# Substitutions in a minibinder against the ARID3A ARID domain

The target was the ARID domain of human AT-rich interactive domain-containing protein 3A.

Target sequence: DPKRKEFLDDLFSFMQKRGTPVNRIPIMAKQVLDLFMLYVLVTEKGGLVEVINKKLWREITKGLNLPTSITSAAFTLRTQYMKYLYPYECEKR

Starting binder sequence: GPEEVLAEMREMEREFPEVMRPIMRLIRRGPRRYRRRIERLARGLPEDVREIFLELLDKYIRAL

Predicted structure:
């Protein structure tokens, strides 16, 4: 997906200029976390604050094809989004 | 199992050490015995994080 590469290039450049470079992407369920799909799914729901307020992490977990039986998956996605994506979400708003 | 639930709680401890460190000590001593105190201490977590933690705590206790 060409939009994926474009997104990742833009995100990495933005975060580097911000002084918070994306040096290491976490692995969840033996897969590199798909930051593009995470961003798409969260922004489709209205952004991080909306996802937290409406408790939508289980839906997002399903959209990432992650096991929904892991209670802390929501916490992990919340943490990773706040760290790597929320500043970018705010910039593009 | 219970070991896996503890690992999930340790992820929270890494992110919120001031709140979670005393909680984890009480869990090691007896999570049923200290359940009310653990829940009181968990009020130091953001509301959405606290809800996740309380689910983990319940899951851990049920697995013992």
């Amino acid at each position: 997906d060409p939009k994926r590469k474009e997104f990742l290039d833009d995100l990495f450049s933005f975060m580097q200029k911000r002084g918070t470079p994306v040096n290491r992407i976490p692995i969840m369920a033996k897969q590199v976390l798909d930051l593009f799909m995470l961003y798409v799914l969260v922004t489709e729901k209205g952004g991080l604050v909306e996802v937290i307020n409406k408790k939508l992490w289980r839906e997002i977990t399903k959209g990432l094809n992650l096991p929904t039986s892991i209670t802390s998956a929501a916490f992990t996605l919340r943490t990773q989004y706040m760290k790597y994506l929320y500043p970018y979400e705010c910039e593009k708003r | 199992g219970p070991e896996e639930v503890l690992a999930e709680m340790r992820e929270m401890e890494r992110e919120f050490p001031e709140v979670m460190r005393p909680i984890m000590r009480l869990i090691r001593r007896g999570p049923r015995r200290y359940r009310r105190r653990i829940e009181r201490l968990a009020r130091g977590l953001p509301e959405d994080v606290r809800e996740i933690f309380l689910e983990l705590l319940d899951k851990y206790i049920r697995a013992l």

All structures and binding effects here are model predictions, and experiments might show otherwise.

## Step 1: Val11 and Val27

The binder received valine in place of both Glu11 and Ile27. Glu11, in helix 1, had touched target Phe75 and hydrogen-bonded to target Thr76; Ile27, in helix 2, had no stable contact. The predicted effect was negative, and the starting design was retained. Val11 still met target Phe75 but lost the hydrogen bond, while binder Glu8 gained contact with target Ile70. Neither substitution could be blamed individually.

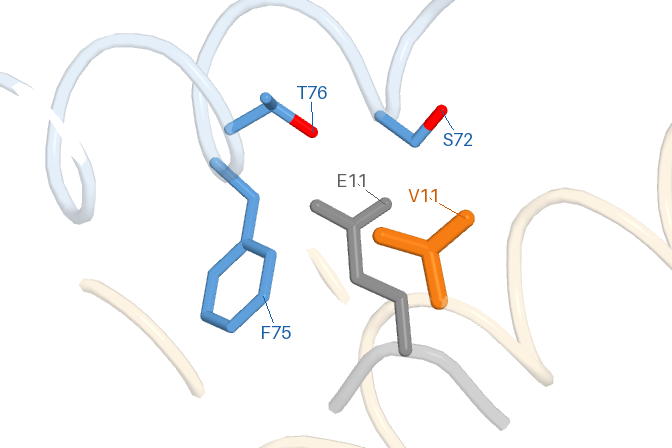
Valine (orange) in place of Glu11 (gray), with target Ser72, Phe75 and Thr76 (blue). Dashes in these pictures mark polar contacts in a single prediction; the text follows the consensus of the predictions, so the two can differ.

## Step 2: Gly12, Arg51 and Ser59

Glycine went in place of Met12, arginine in place of Glu51 and serine in place of Lys59. On the target, the old residues had respectively touched Phe75, formed a salt bridge with Lys55 and hydrogen-bonded to the Ser69 backbone. The variant scored far below the starting design and had no reliable binding arrangement. Lost nonpolar contact and a charge reversal beside target Lys55 were plausible causes.

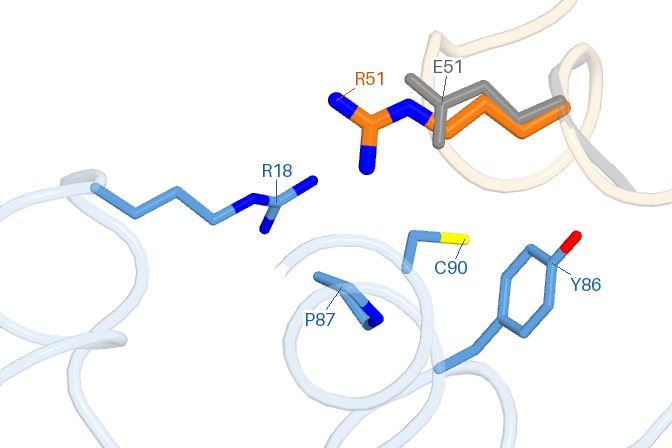
Arginine in place of Glu51, with the old binder overlaid on the new pose and target Arg18, Tyr86, Pro87 and Cys90.

## Step 3: Leu5, Met6 and Asn34

Helix 1 took leucine in place of Val5 and methionine in place of Leu6, and a loop took asparagine in place of Tyr34. None had touched the target consistently. Predicted affinity was slightly higher, making this the best design so far. The new residues also stayed off the interface, but binder Glu51 and Ile52 gained packing against target Lys55 and Thr71, respectively, suggesting an indirect effect.

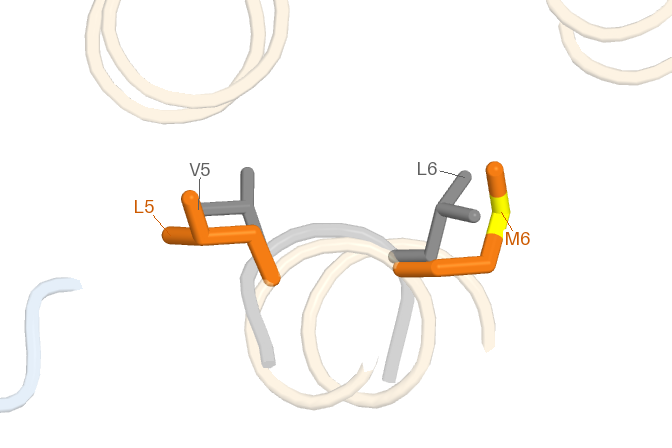
Leucine in place of Val5 and methionine in place of Leu6, with no target residue nearby.

## Step 4: Trp8, Ile49 and Ser52

This step put tryptophan in place of Glu8, isoleucine in place of Val49 and serine in place of Ile52. Glu8 had hydrogen-bonded to target Thr71 and Ser72. In helix 4, Val49 had touched target Phe75 and Arg78, and Ile52 target Thr71, Ala74 and Phe75. The combination was computed to be strongly unfavorable. The binder's placement became uncertain, perhaps because a polar anchor and nonpolar packing were removed together.

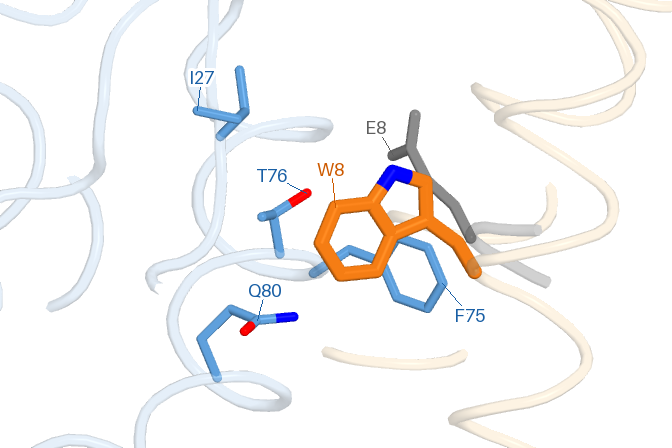
Tryptophan in place of Glu8, old binder overlaid on the new pose, with target Ile27, Phe75, Thr76 and Gln80.

## Step 5: Gly7, Phe9 and Asp47

Glycine was introduced in place of Ala7, phenylalanine in place of Met9 and aspartate in place of Glu47. Only Glu47, in helix 4, had reached the target, grazing Lys55. The variant scored below the best design so far. No new residue held a contact, and binder Glu8 lost its hydrogen bonds to target Thr71 and Ser72. That loss may have outweighed gains elsewhere, including a hydrogen bond from binder Glu55 to target Thr71.

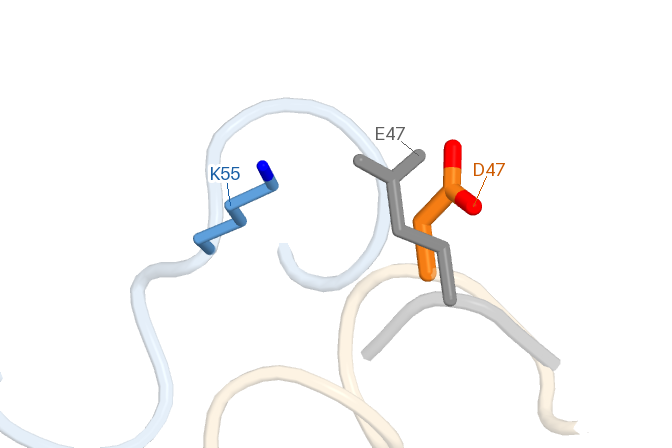
Aspartate in place of Glu47, with target Lys55.

## Step 6: Ala4 and Glu10

Helix 1 received alanine in place of Glu4 and glutamate in place of Arg10, neither of which had held a target contact. The pair was predicted to be deleterious. Both positions remained off the interface, but the packing gained in step 3 disappeared. The contacts did not reveal why.

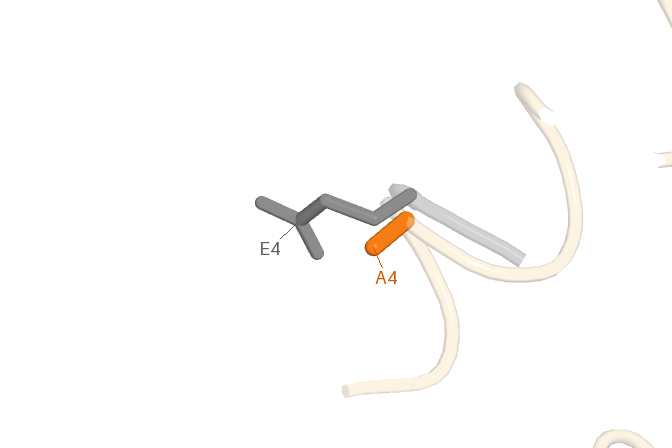
Alanine in place of Glu4, with no target residue nearby.

## Step 7: Glu46 and Thr47

The substitutions were glutamate in place of Pro46, in the loop before helix 4, and threonine in place of Glu47. The old residues had only brushed target Arg78 and Lys55, respectively. Predicted affinity was much lower, and no dependable complex emerged. Such faint contacts hardly explained the drop; the rigid proline may have helped position helix 4.

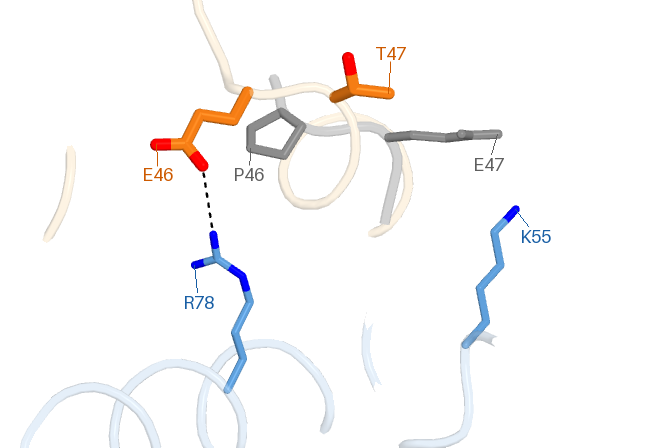
Glutamate in place of Pro46 and threonine in place of Glu47, with target Lys55 and Arg78.

## Step 8: Leu11, Tyr15 and Asp51

Leucine went in place of Glu11, tyrosine in place of Glu15 and aspartate in place of Glu51. On the target, Glu11 had engaged Phe75 and Thr76, Glu15 had lain against Phe75 and Thr79, and Glu51 had paired with Lys55. The predicted effect was strongly negative, with the binding geometry unresolved. Tyrosine may have crowded target Phe75, and the shorter aspartate may have reached target Lys55 poorly.

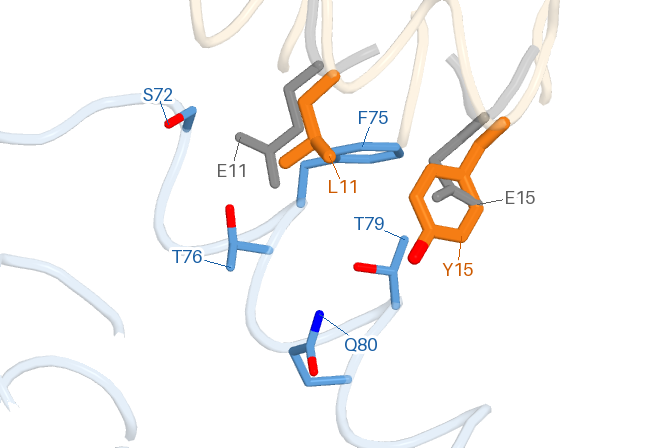
Tyrosine in place of Glu15 and leucine in place of Glu11, with target Phe75, Thr76 and Thr79.

## Step 9: Arg8, Phe15 and Trp51

This variant carried arginine in place of Glu8, phenylalanine in place of Glu15 and tryptophan in place of Glu51. These glutamates had contacted, in order, target Thr71 and Ser72, Phe75 and Thr79, and Lys55. It scored far below the best design so far and could not be placed reliably. The larger side chains probably could not reproduce the hydrogen bonds and salt bridge made by the carboxylates.

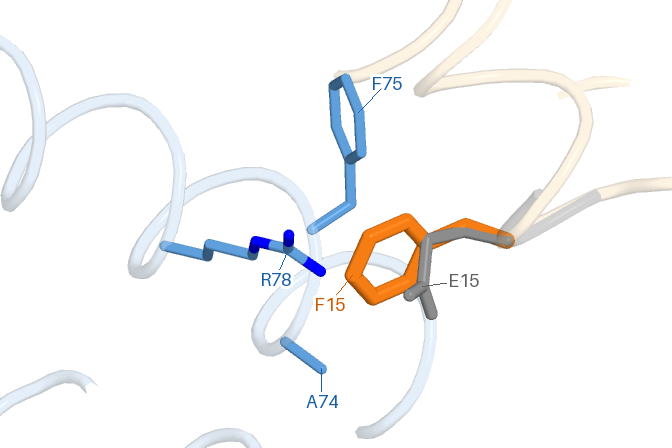
Phenylalanine in place of Glu15, old binder overlaid on the new pose, with target Ala74, Phe75 and Arg78.

## Step 10: Tyr11, Trp16 and Met55

The binder took tyrosine in place of Glu11, tryptophan in place of loop residue Phe16 and methionine in place of Glu55. Glu11 and Phe16 had both met target Phe75, Glu11 also bonding to target Thr76, while Glu55 had touched target Thr71. The set was computed to be highly unfavorable. No clear binding mode remained, possibly because two enlarged side chains could not fit around target Phe75.

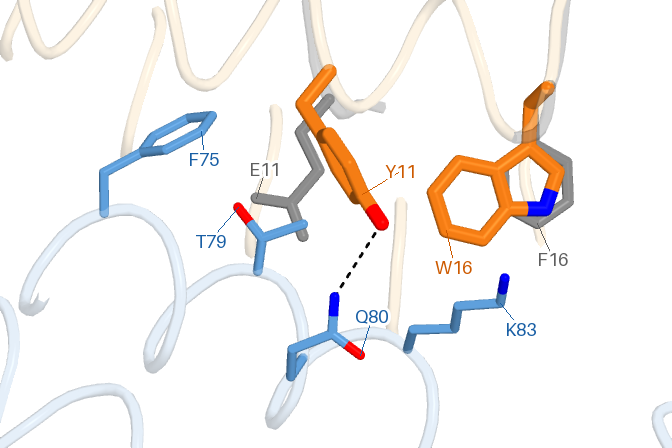
Tyrosine in place of Glu11 and tryptophan in place of Phe16, old binder overlaid on the new pose, with target Phe75, Thr79, Gln80 and Lys83.

## Step 11: Met23, Phe49 and Val52

Methionine was put in place of Ile23, phenylalanine in place of Val49 and valine in place of Ile52. Ile23 had been off the interface, whereas Val49 and Ile52 had together covered target Thr71, Ala74, Phe75 and Arg78. Predicted affinity was lower. The binder shifted: Phe49 touched only target Phe75, Val52 met target Ser72 and Phe75, and Glu11 left its partners for target Arg24 and Pro26. Redistributing nonpolar bulk apparently disturbed the fit.

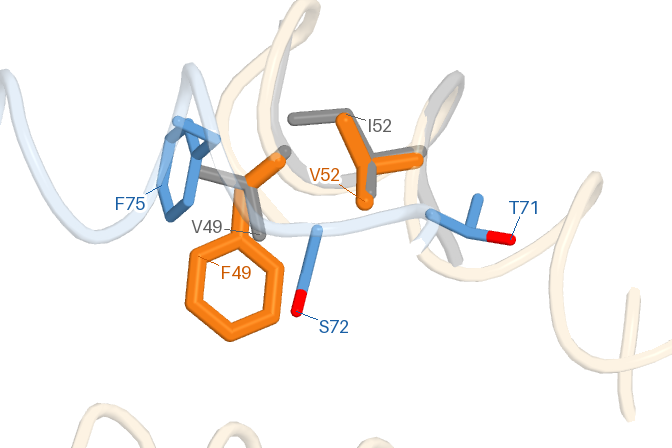
Valine in place of Ile52 and phenylalanine in place of Val49, old binder overlaid on the new pose, with target Thr71, Ser72 and Phe75.

## Step 12: Val11 and Met16

Valine in place of Glu11 was paired with methionine in place of Phe16. Both old residues had touched target Phe75, and Glu11 had hydrogen-bonded to target Thr76. The pair was predicted to be beneficial and was carried forward. Both new residues kept the Phe75 contact, although the hydrogen bond was lost, as was contact between binder Asp48 and target Ile52. Flexible methionine may have fitted the aromatic ring better alongside valine, but it was never tested alone.

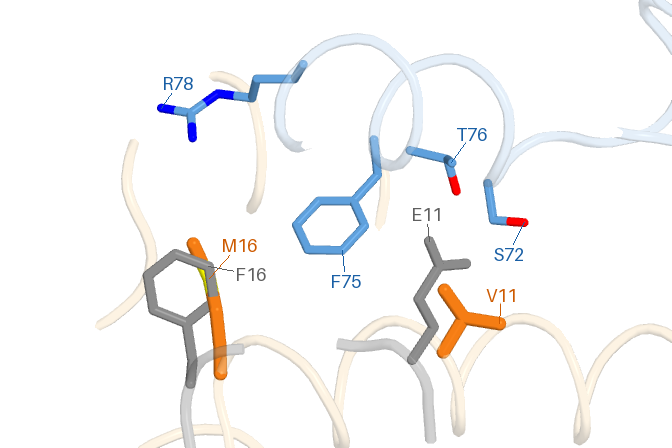
Valine in place of Glu11 and methionine in place of Phe16, with target Ser72, Phe75, Thr76 and Arg78.

## Step 13: Ala4, Val27 and Asp47

This step combined alanine in place of Glu4, valine in place of Ile27 and aspartate in place of Glu47. Only Glu47 had engaged the target, by now through a salt bridge with Lys55. The variant scored slightly above the best design so far and replaced it. Asp47 merely grazed target Lys55, while binder Asp48 regained contact with target Ile52, which may have compensated. Each substitution had earlier belonged to an unfavorable set, so grouped results were a poor guide to individual members.

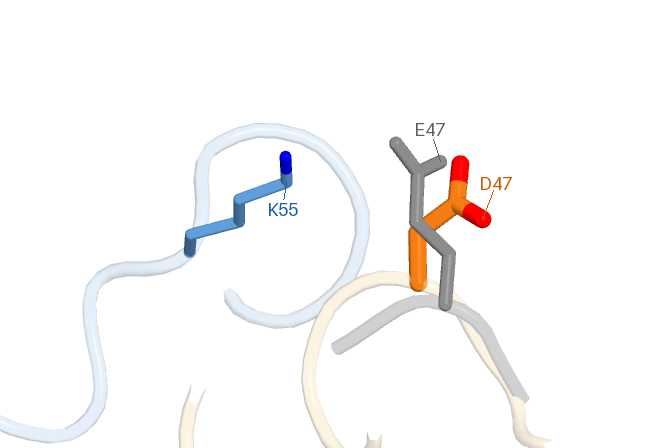
Aspartate in place of Glu47, with target Lys55.

## Step 14: Arg3 and Gly7

Helix 1 took arginine in place of Glu3 and glycine in place of Ala7, both without lasting target contacts. The pair was predicted to be roughly neutral and was not kept. Neither new residue engaged the target, and losing the light contact between binder Pro46 and target Arg78 seemed to matter little.

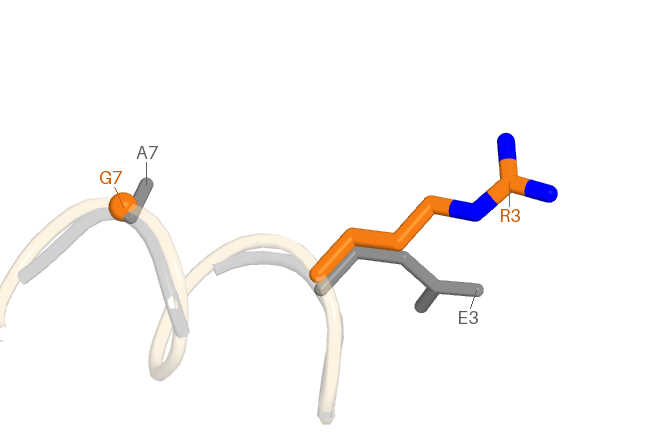
Arginine in place of Glu3 and glycine in place of Ala7, with no target residue nearby.

## Step 15: Arg3 and Phe9

Arginine in place of Glu3 was next combined with phenylalanine in place of Met9, another residue off the interface. The predicted effect was positive, and both were retained. Neither contacted the target steadily, but binder Lys59 regained its hydrogen bond to the backbone of target Ser69. Phenylalanine may have adjusted packing within the binder, although its contribution was not isolated.

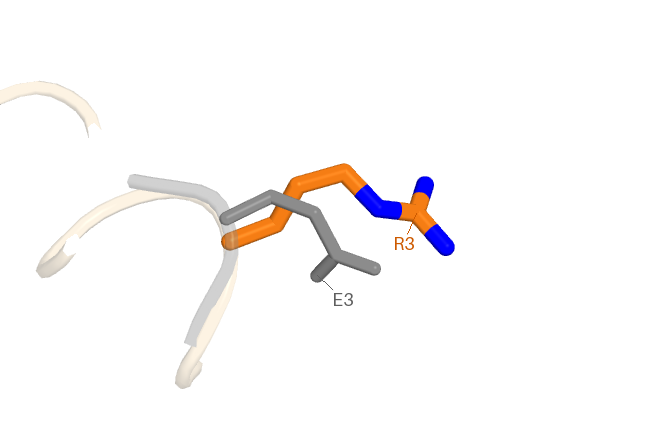
Arginine in place of Glu3, with no target residue nearby.

## Step 16: Gln49 and Thr55

Helix 4 received glutamine in place of Val49 and threonine in place of Glu55. Val49 had rested against target Phe75 and Arg78; Glu55 had touched target Thr71 and by now formed a salt bridge with target Arg58. Predicted affinity was far lower, and the complex was poorly defined. Polar glutamine probably suited the aromatic surface badly, and threonine could not supply the charge pairing.

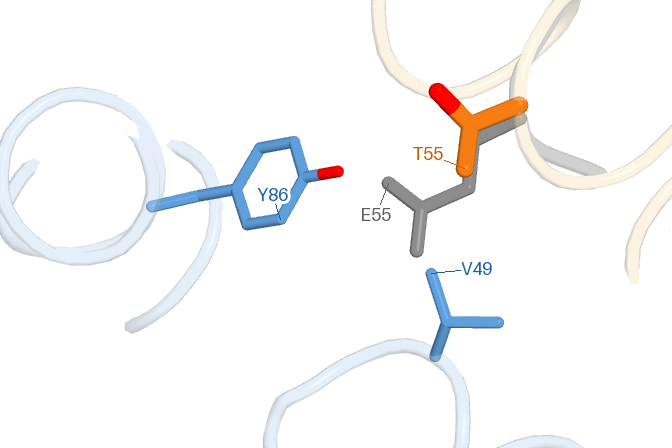
Threonine in place of Glu55, old binder overlaid on the new pose, with target Val49 and Tyr86.

## Step 17: Gln46, Asp49 and Tyr55

Glutamine went in place of Pro46, aspartate in place of Val49 and tyrosine in place of Glu55. On the target, the proline had brushed Arg78, the valine had met Phe75 and Arg78, and the glutamate had engaged Arg58 and Thr71. The set was predicted to be severely deleterious, leaving no trustworthy placement. Likely factors included a charge against target Phe75 and loss of the salt bridge.

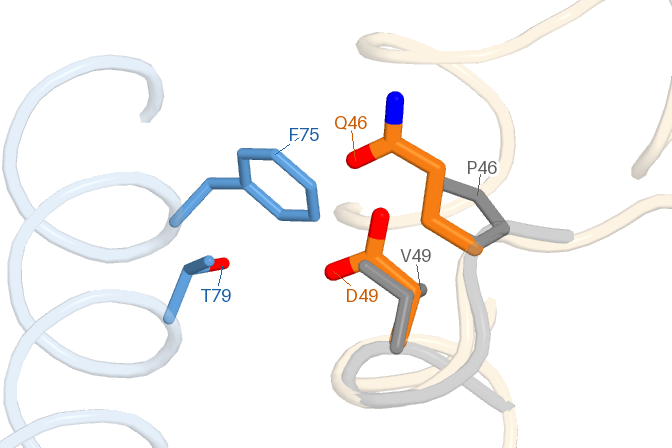
Aspartate in place of Val49 and glutamine in place of Pro46, old binder overlaid on the new pose, with target Phe75 and Thr79.

## Step 18: Ser8, Phe11 and Val15

Helix 1 carried serine in place of Glu8, phenylalanine in place of Val11 and valine in place of Glu15. Glu8 had touched target Ile70 and hydrogen-bonded to target Thr71 and Ser72; the other two had bordered target Phe75, with Glu15 also reaching target Thr79. The variant scored far below the best design so far. Its orientation was uncertain, perhaps because serine was too short for those bonds and phenylalanine too bulky.

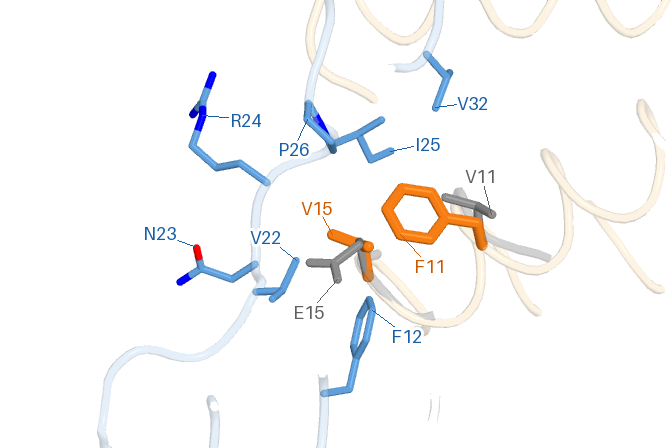
Valine in place of Glu15 and phenylalanine in place of Val11, old binder overlaid on the new pose, with target residues including Val22 to Pro26.

## Step 19: Ser8 and Trp12

Serine in place of Glu8 was combined with tryptophan in place of Met12. Glu8 had engaged target Ile70, Thr71 and Ser72, and Met12 had lain against target Phe75. The pair was computed to be very unfavorable, and no convincing complex resulted. Lost hydrogen bonds, crowding by the large indole ring, or both could have been responsible.

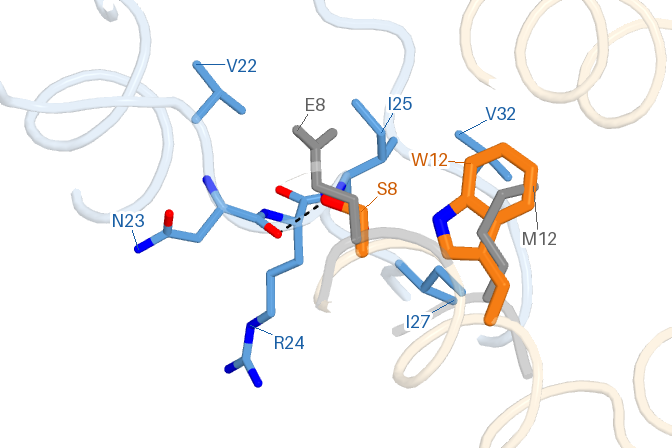
Serine in place of Glu8 and tryptophan in place of Met12, old binder overlaid on the new pose, with target residues including Val22 to Ile25.

## The final design and what the predictions favored

The best design overall came from step 15 and accumulated the substitutions of steps 3, 12, 13 and 15. Its predicted affinity was far higher than that of the starting design, and its interface was modelled with confidence.

Final binder sequence: GPRALMAEFRVMEREMPEVMRPIMRLVRRGPRRNRRRIERLARGLPDDVREIFLELLDKYIRAL

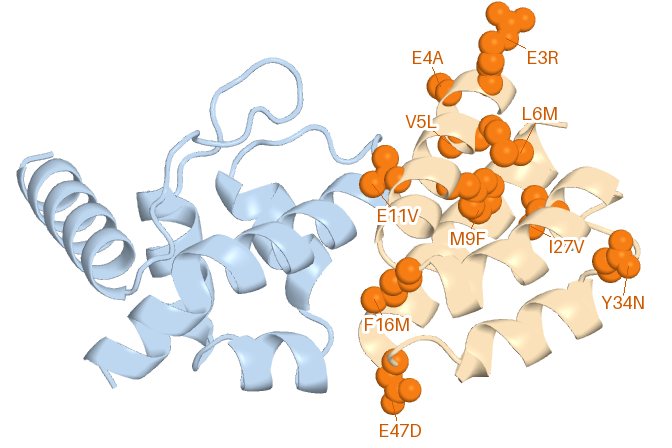
The final complex, with the target pale blue, the binder pale orange and side chains differing from the start as orange spheres.

The predictions favored moderately sized, mostly nonpolar side chains around target Phe75: binder Val11, Met12, Met16, Val49 and Ile52, joined by Glu15. Binder Ile52 and Leu56 also covered target Thr71.

Around that center, they favored polar anchors. Binder Glu8 hydrogen-bonded to target Thr71 and Ser72, including their backbone, and Lys59 to target Ser69 and Thr71. Acidic residues on helix 4 faced basic ones: Asp48 paired with target Arg78 and hydrogen-bonded to target Trp57, Glu55 paired with target Arg58, and Glu51 lay against target Lys55. Binder Asp48 and Leu56 were never varied, so their importance was inferred from contacts alone.

The predictions disfavored sets that introduced aromatic bulk at binder positions 11, 12, 15, 16 or 49, put polar residues at 49 or 52, or replaced Glu8, Pro46, Glu51 or Glu55, although none of these changes was tested singly. Predicted gains came from designs that kept those anchors, placed valine and methionine beside target Phae75, and otherwise changed residues at or beyond the edge of the interface.